The target is a nuclease from an unclassified Caudoviricetes virus.

Target sequence: MTARFYPAQVVRWLDGDTLEVDIDQGFNGRQREHVRLLDYDAPESHQPLHDAATARAEELAPIGAWVTLESHKNSARSFIRWLGRIHLDDGRDVAKVLEAEGLTKAVALKLQL

Starting minibinder sequence: DESDEELLEVIDVVRRIFEKLLRRAEKSGDPSDRRKLKRMAETLASLIIVFKENNPNPPSSERHKLKRASDVVSAALAFLERQ

Here is the predicted structure of the unmutated complex.
Amino acid sequence: MTARFYPAQVVRWLDGDTLEVDIDQGFNGRQREHVRLLDYDAPESHQPLHDAATARAEELAPIGAWVTLESHKNSARSFIRWLGRIHLDDGRDVAKVLEAEGLTKAVALKLQL
Amino acid sequence: DESDEELLEVIDVVRRIFEKLLRRAEKSGDPSDRRKLKRMAETLASLIIVFKENNPNPPSSERHKLKRASDVVSAALAFLERQ
């Protein structure tokens, strides 16, 4: 599947792996969408580390920040959320940072056991 | 142990985020910040407990990181009690 890249502005983070963005589609076209990050599972709202993952995502890509959205969107008719990656100005991938820092569902599950 | 090393890194990341939240909560007075602070205090305390159970006699460098994390939890609890 071929990825597409868009300038996007962060509207809010719902949790560490899901955010709302305004996508710049060119010709002053803007579209507000929810994006689910690939290859990363944030802790669920009832799990430990949920707030930490959300706060860290907000720190990396604050509300109002411009980022590059790497989109793996397939079909508008069946699409509930865009799937993709958020790339920061310094080249980092938000999901990869959160994963590397251990702010994950897997670590949260270990804490509940 | 790789698992314990990862857990200590998580503790340090969470501690840093928690300190920022504590400073925000002290300034804002927002009930939402206070609830987040309480949840993160419980999370950080749990991380410390799990780490200590797995490492009952840690070396000096690990003890130092654990003490920093414990101190932040204590500071947050003191702030929450001043309500």

All structures and binding outcomes described here are computed, and none has been measured.

Mutant I17M+K20T+L47M is predicted to underperform the parent sequence, here the starting design, by a wide margin. In the parent's first helix, I17 rests against target A52 and R56, and K20 forms a salt bridge with target E59; in the second, L47 meets target L111. Threonine cannot supply that charge pairing, and flexible methionines may fit less well. The mutant cannot be placed reliably on the target, so these remain inferences.

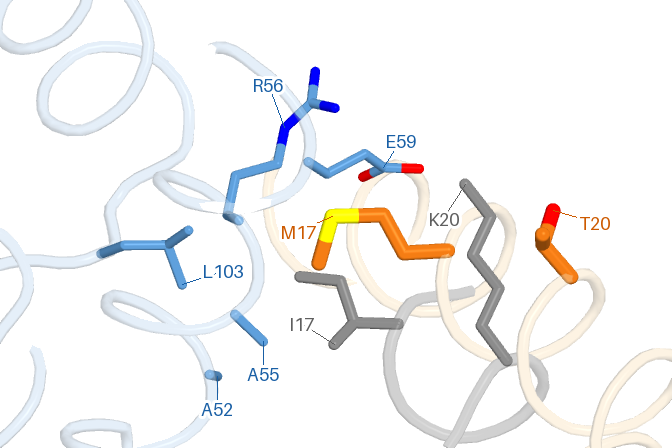
I17M and K20T near target A52, R56 and E59, with old side chains in gray, new ones in orange and target residues in blue. Only one of the repeated predictions is pictured each time, with dashes for its possible hydrogen bonds; the text counts only contacts that most of the models share.

For V14I+L47M+V50I, the computed call is that binding is sharply down. Binder V14 only grazes target L49, A52 and L103, and binder V50 grazes target L111. Isoleucine adds a carbon at each site, but no dependable complex emerges to show whether it fits. L47M, shared with the previous mutant, is also a possible cause.

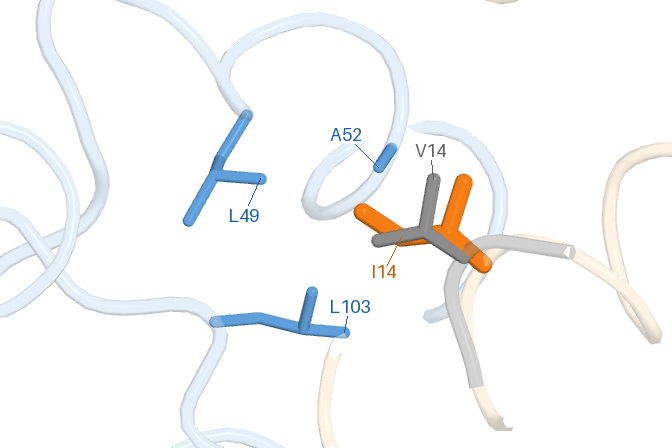
V14I beside target L49, A52 and L103.

Binding with R39E+T43E is predicted to worsen greatly. In the parent's second helix, R39 pairs with target D51 and T43 lies against target L49. The mutant's placement is uncertain, but the chemistry suggests an explanation: one glutamate turns attraction to D51 into repulsion, and the other puts a charge beside a nonpolar leucine.

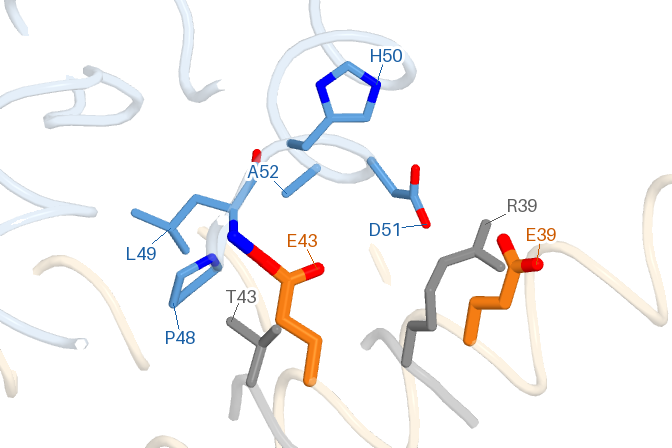
R39E and T43E with target P48, L49 and D51.

I17V+K20R+L47A seems, in the model, to help binding a great deal. Binder V17 retains the contacts with target A52 and R56 and adds A55, R20 keeps the salt bridge to target E59, and A47 still reaches target L111. Elsewhere, binder E6 gains contact with target V107, while binder R16 loses its bridge to E59. Smaller side chains at 17 and 47 may let the helices settle closer, although no single mutation can be credited. This mutant becomes the parent sequence.

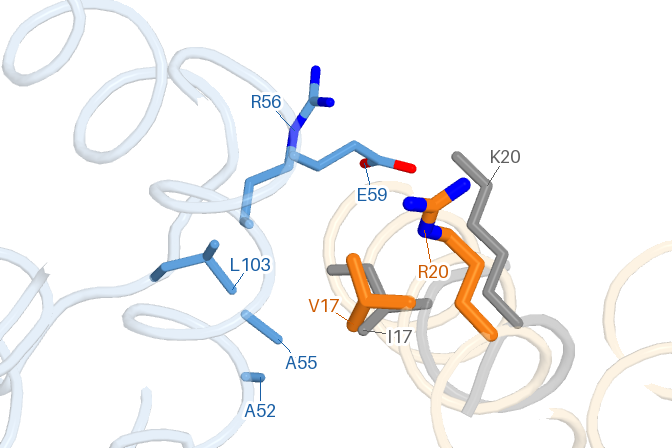
I17V and K20R facing target A52, A55, R56 and E59.

The binder with V10L+E26K is expected to bind far less avidly than the parent sequence. Binder V10, in the first helix, sits against target loop residues L49 and G102, whereas E26 has no lasting contact with the target. Because glycine lets a partner come close to the backbone, leucine may be too long here. The model finds no convincing arrangement, and an effect of the charge reversal at 26 cannot be excluded.

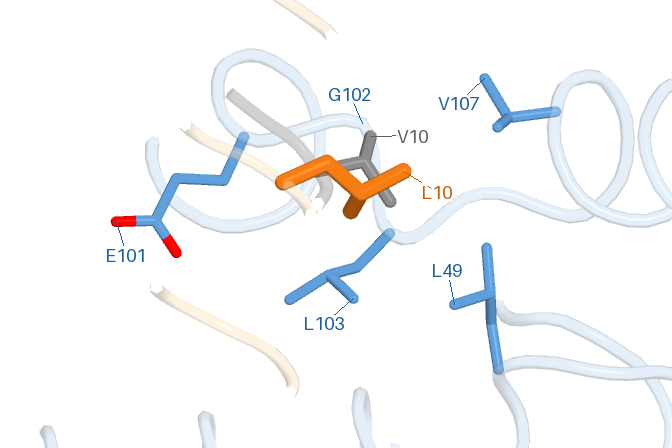
V10L among target L49, G102 and L103.

Mutant L21Q+G29N+T43S is predicted to fall well short of the parent sequence. Binder Q21 makes a new contact with target A55, and loop position 29 stays clear of the target. S43 exchanges threonine's contacts with target P48 and L49 for a hydrogen bond to the L49 backbone. Binder E6 loses target V107, though like-charge approaches of binder E9 to target E101 and binder R16 to target R56 also disappear. These mixed changes do not explain so large a decline; replacing a leucine and a loop glycine may disturb the binder's own fold.

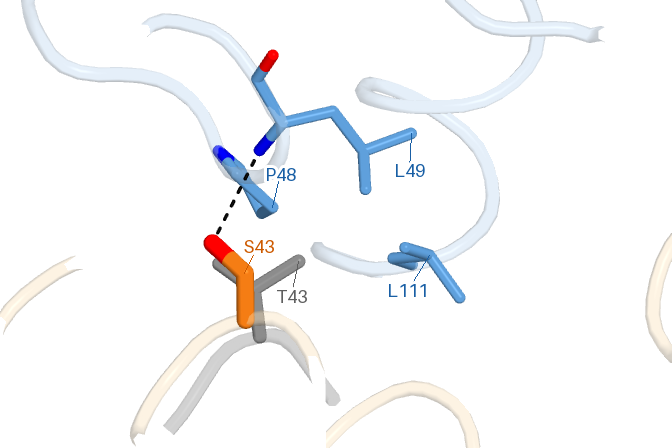
T43S next to target P48 and L49.

The computed call for M40I+T43S is that binding is up. Binder I40 covers target D51 and A52 as methionine did, with a more rigid side chain. S43 again hydrogen bonds to the target L49 backbone, and this time also lies snugly against that residue. Binder R39 gains close contact with D51, and binder E9 is no longer near target E101, although binder R20 loses some contact with target E59 and nears R56. T43S alone is therefore unlikely to explain the preceding decline. Both mutations are carried forward.

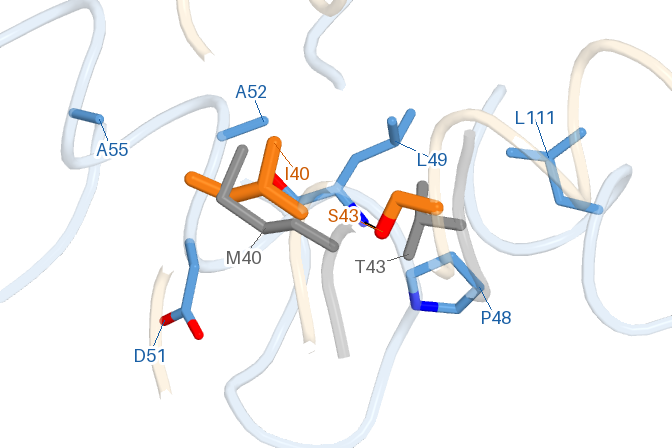
M40I and T43S along target L49, D51 and A52.

Binding with R16G+K36R is predicted to improve. Binder R16, in the first helix, lay near the likewise positive target R56, and glycine removes that approach. In the second helix, K36 only brushed target D51, whereas the longer R36 forms a salt bridge with target E58. Binder V13 also gains contact with target L103. Less repulsion and a new charge pair could both contribute, and the mutant becomes the parent sequence.

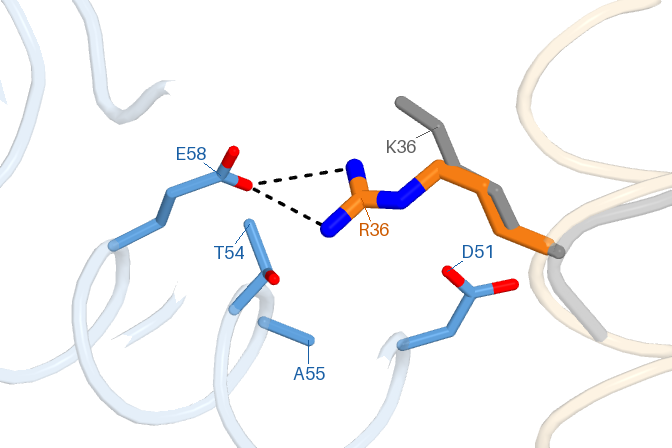
K36R near target D51 and E58.

S32A+K52R+H64E seems not to matter for predicted binding. Binder positions 32 and 52 lie in the second helix and 64 in the third, and none holds a contact with the target before or after mutation, which probably explains the tolerance. The parent sequence is retained.

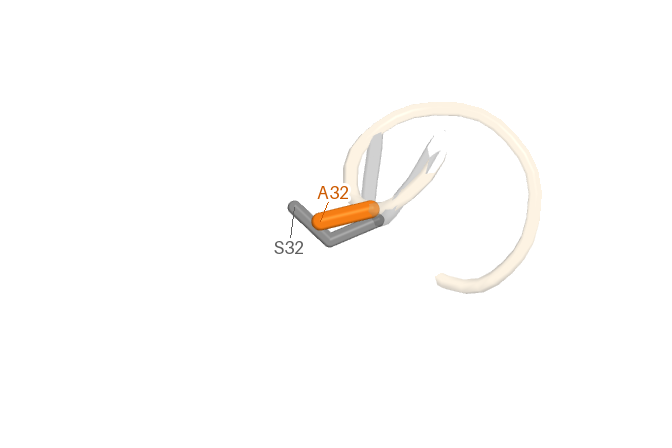
S32A, with no target residue near enough to be drawn.

The binder with S46M+V50L+S74A should, by the model, bind much less avidly than the parent sequence. In the parent's second helix, S46 skims target L111 and V50 rests on it, while S74 in the third helix makes no persistent target contact. Larger hydrophobic residues might seem suited to a leucine, but they may crowd it. No trustworthy complex is obtained to confirm this.

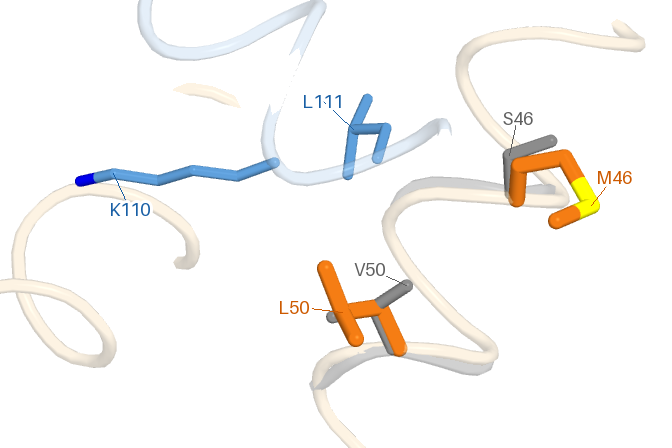
S46M and V50L near target K110 and L111, with the mutant superimposed on the earlier design's pose.

Mutant S46M+V50L is predicted to perform far below the parent sequence, again without a well-defined binding mode. S74A is thus not needed for the decline, and the two enlargements facing target L111 are sufficient. Space there appears limited, although the effects of binder M46 and L50 are not separated.

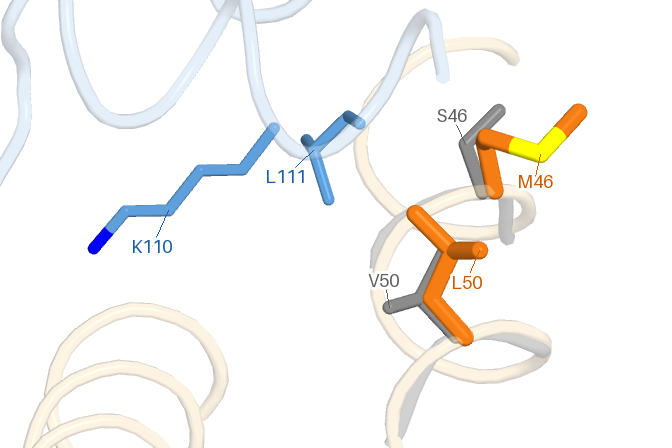
S46M and V50L beside target K110 and L111, overlaid on the pose of the earlier design.

For E9W+V13P+I40T, the call is that predicted binding is steeply down. In the parent, binder E9 lightly touches target E101, V13 lies against target E101 and L103, and I40 covers target D51 and A52. Proline is likely to disrupt the first helix, tryptophan adds considerable bulk, and threonine makes a nonpolar side chain polar. Any of these could account for the lack of a credible complex.

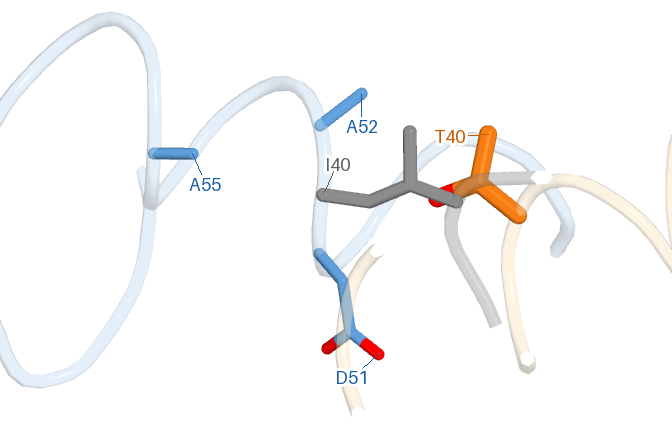
I40T opposite target D51, A52 and A55.

Binding with R39I+I40V+S43T is expected to worsen severely. All three binder positions face the target stretch from L49 to A52. Isoleucine cannot form the salt bridge to D51, valine shortens the side chain over A52, and threonine restores a residue that showed no hydrogen bond to the L49 backbone. The mutant's position is unresolved, but as with R39E, removal of the positive charge at 39 is a plausible contributor.

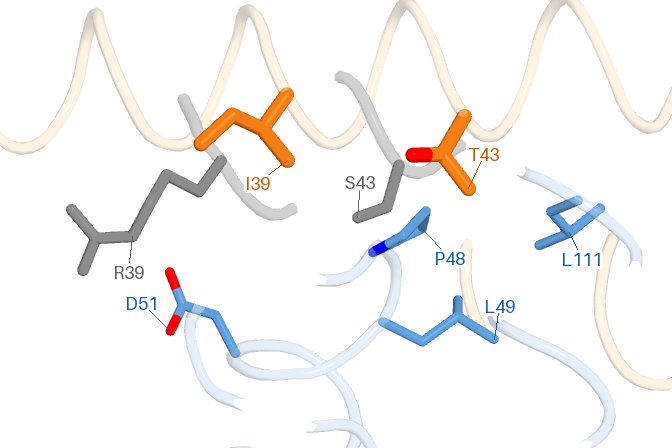
R39I and S43T near target P48, L49 and D51.

V13L+A47L seems to hurt modelled binding badly. Binder L13 still meets target E101 and L103, and L47 still meets target L111, so the local partners are unchanged. However, binder E6 loses both its contact with target V107 and the salt bridge it makes with target K110 in the parent. The bulkier residues may prop that end of the binder away, which would fit the appearance of the V107 contact when L47A was introduced.

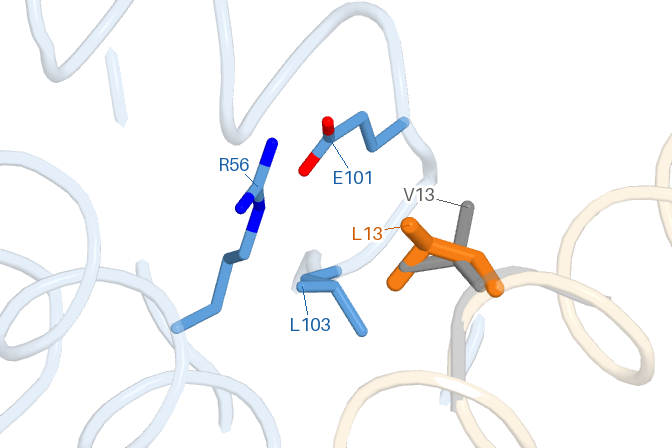
V13L with target R56, E101 and L103.

The binder with L7F+R36K is predicted to bind far less avidly than the parent sequence. In the first helix, L7 had only glancing contact with target L111, whereas F7 lies against target V107, K110 and L111. Binder K36 gives up the salt bridge to target E58 and merely skirts D51 and E58. The added aromatic contact evidently brings no net gain. The result is consistent with a preference for arginine at 36, though phenylalanine may carry its own cost.

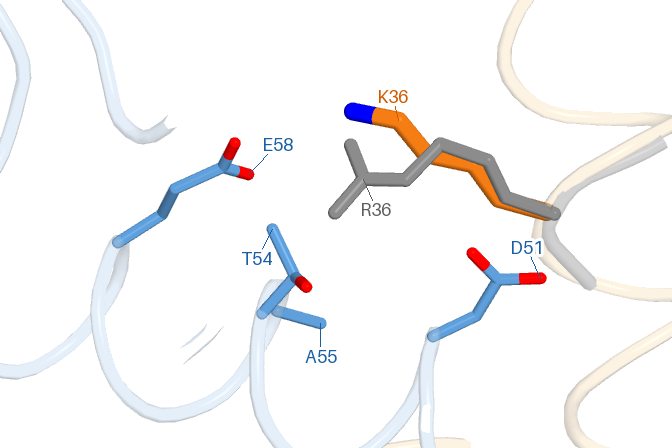
R36K facing target D51 and E58.

Mutant R20S+L21Q+A47I is predicted to underperform the parent sequence. Binder S20 escapes the like charge of target R56 but replaces the salt bridge to target E59 with a hydrogen bond. Q21 again contacts target A55, and I47 reaches target L49 as well as L111. The lost charge pair may outweigh these additions, but L21Q has now appeared in two declining mutants, and extra bulk at 47 is also suspect.

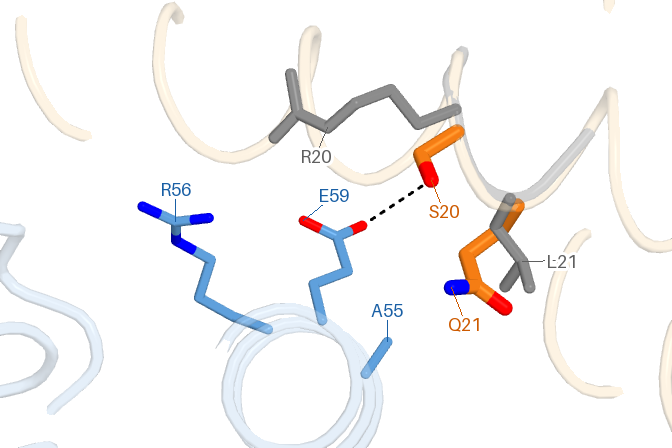
R20S and L21Q near target A55, R56 and E59.

The computed call for V10W+R39K+A47S is that binding is far down, with no reliable placement on the target. Tryptophan probably cannot fit where binder V10 meets target L49 and G102, in line with the V10L mutant. K39 keeps the charge but may not reproduce arginine's contact with target D51, and S47 puts a hydroxyl beside the nonpolar target L111. The parent sequence stands.

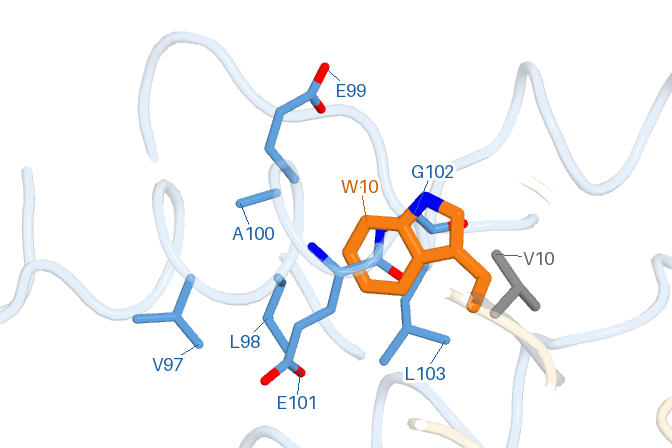
V10W near target E101, G102 and L103, with the mutant superimposed on the earlier design's pose.

The best design overall carries R16G+I17V+K20R+K36R+M40I+T43S+L47A. It is predicted to bind far better than the starting design, and its interface is modelled with confidence.

Final sequence: DESDEELLEVIDVVRGVFERLLRRAEKSGDPSDRRRLKRIAESLASAIIVFKENNPNPPSSERHKLKRASDVVSAALAFLERQ

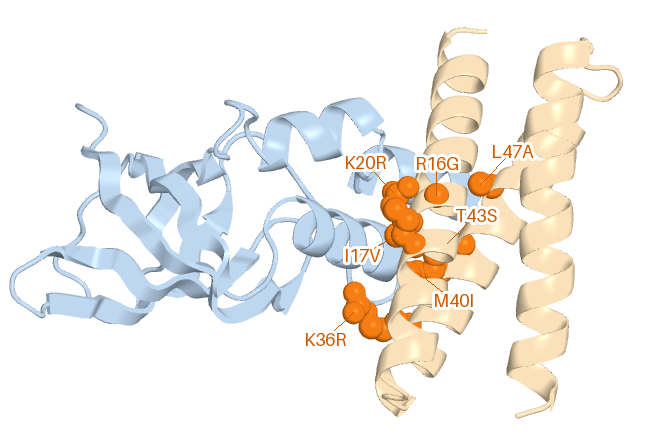
The final complex, with the target in pale blue, the binder in pale orange and side chains that differ from the start as orange spheres.

For this target, the predictions favor compact nonpolar side chains along the binder's first two helices. On the first, valines at 10, 13, 14 and 17 meet target L49 and G102, E101 and L103, A52, and R56, respectively. On the second, I40 covers target D51 and A52, a small serine at 43 hydrogen bonds to the target L49 backbone, and A47 and V50 flank target L111. Around this core, the predictions favor complementary charges: binder arginines at 20, 36 and 39 pair with target E59, E58 and D51, and binder E6 pairs with target K110 while touching V107.

The predictions disfavor added bulk at binder positions 10, 13, 46, 47 and 50, loss of the arginines, acidic residues at 39 and 43, and proline within the first helix. A positive charge at binder position 16, near target R56, also appears best avoided, while substitutions at 32, 52 and 64 are tolerated. Since every mutant combines several mutations, these preferences are inferences from groups of changes, and additional contacts do not by themselves bring better predicted binding.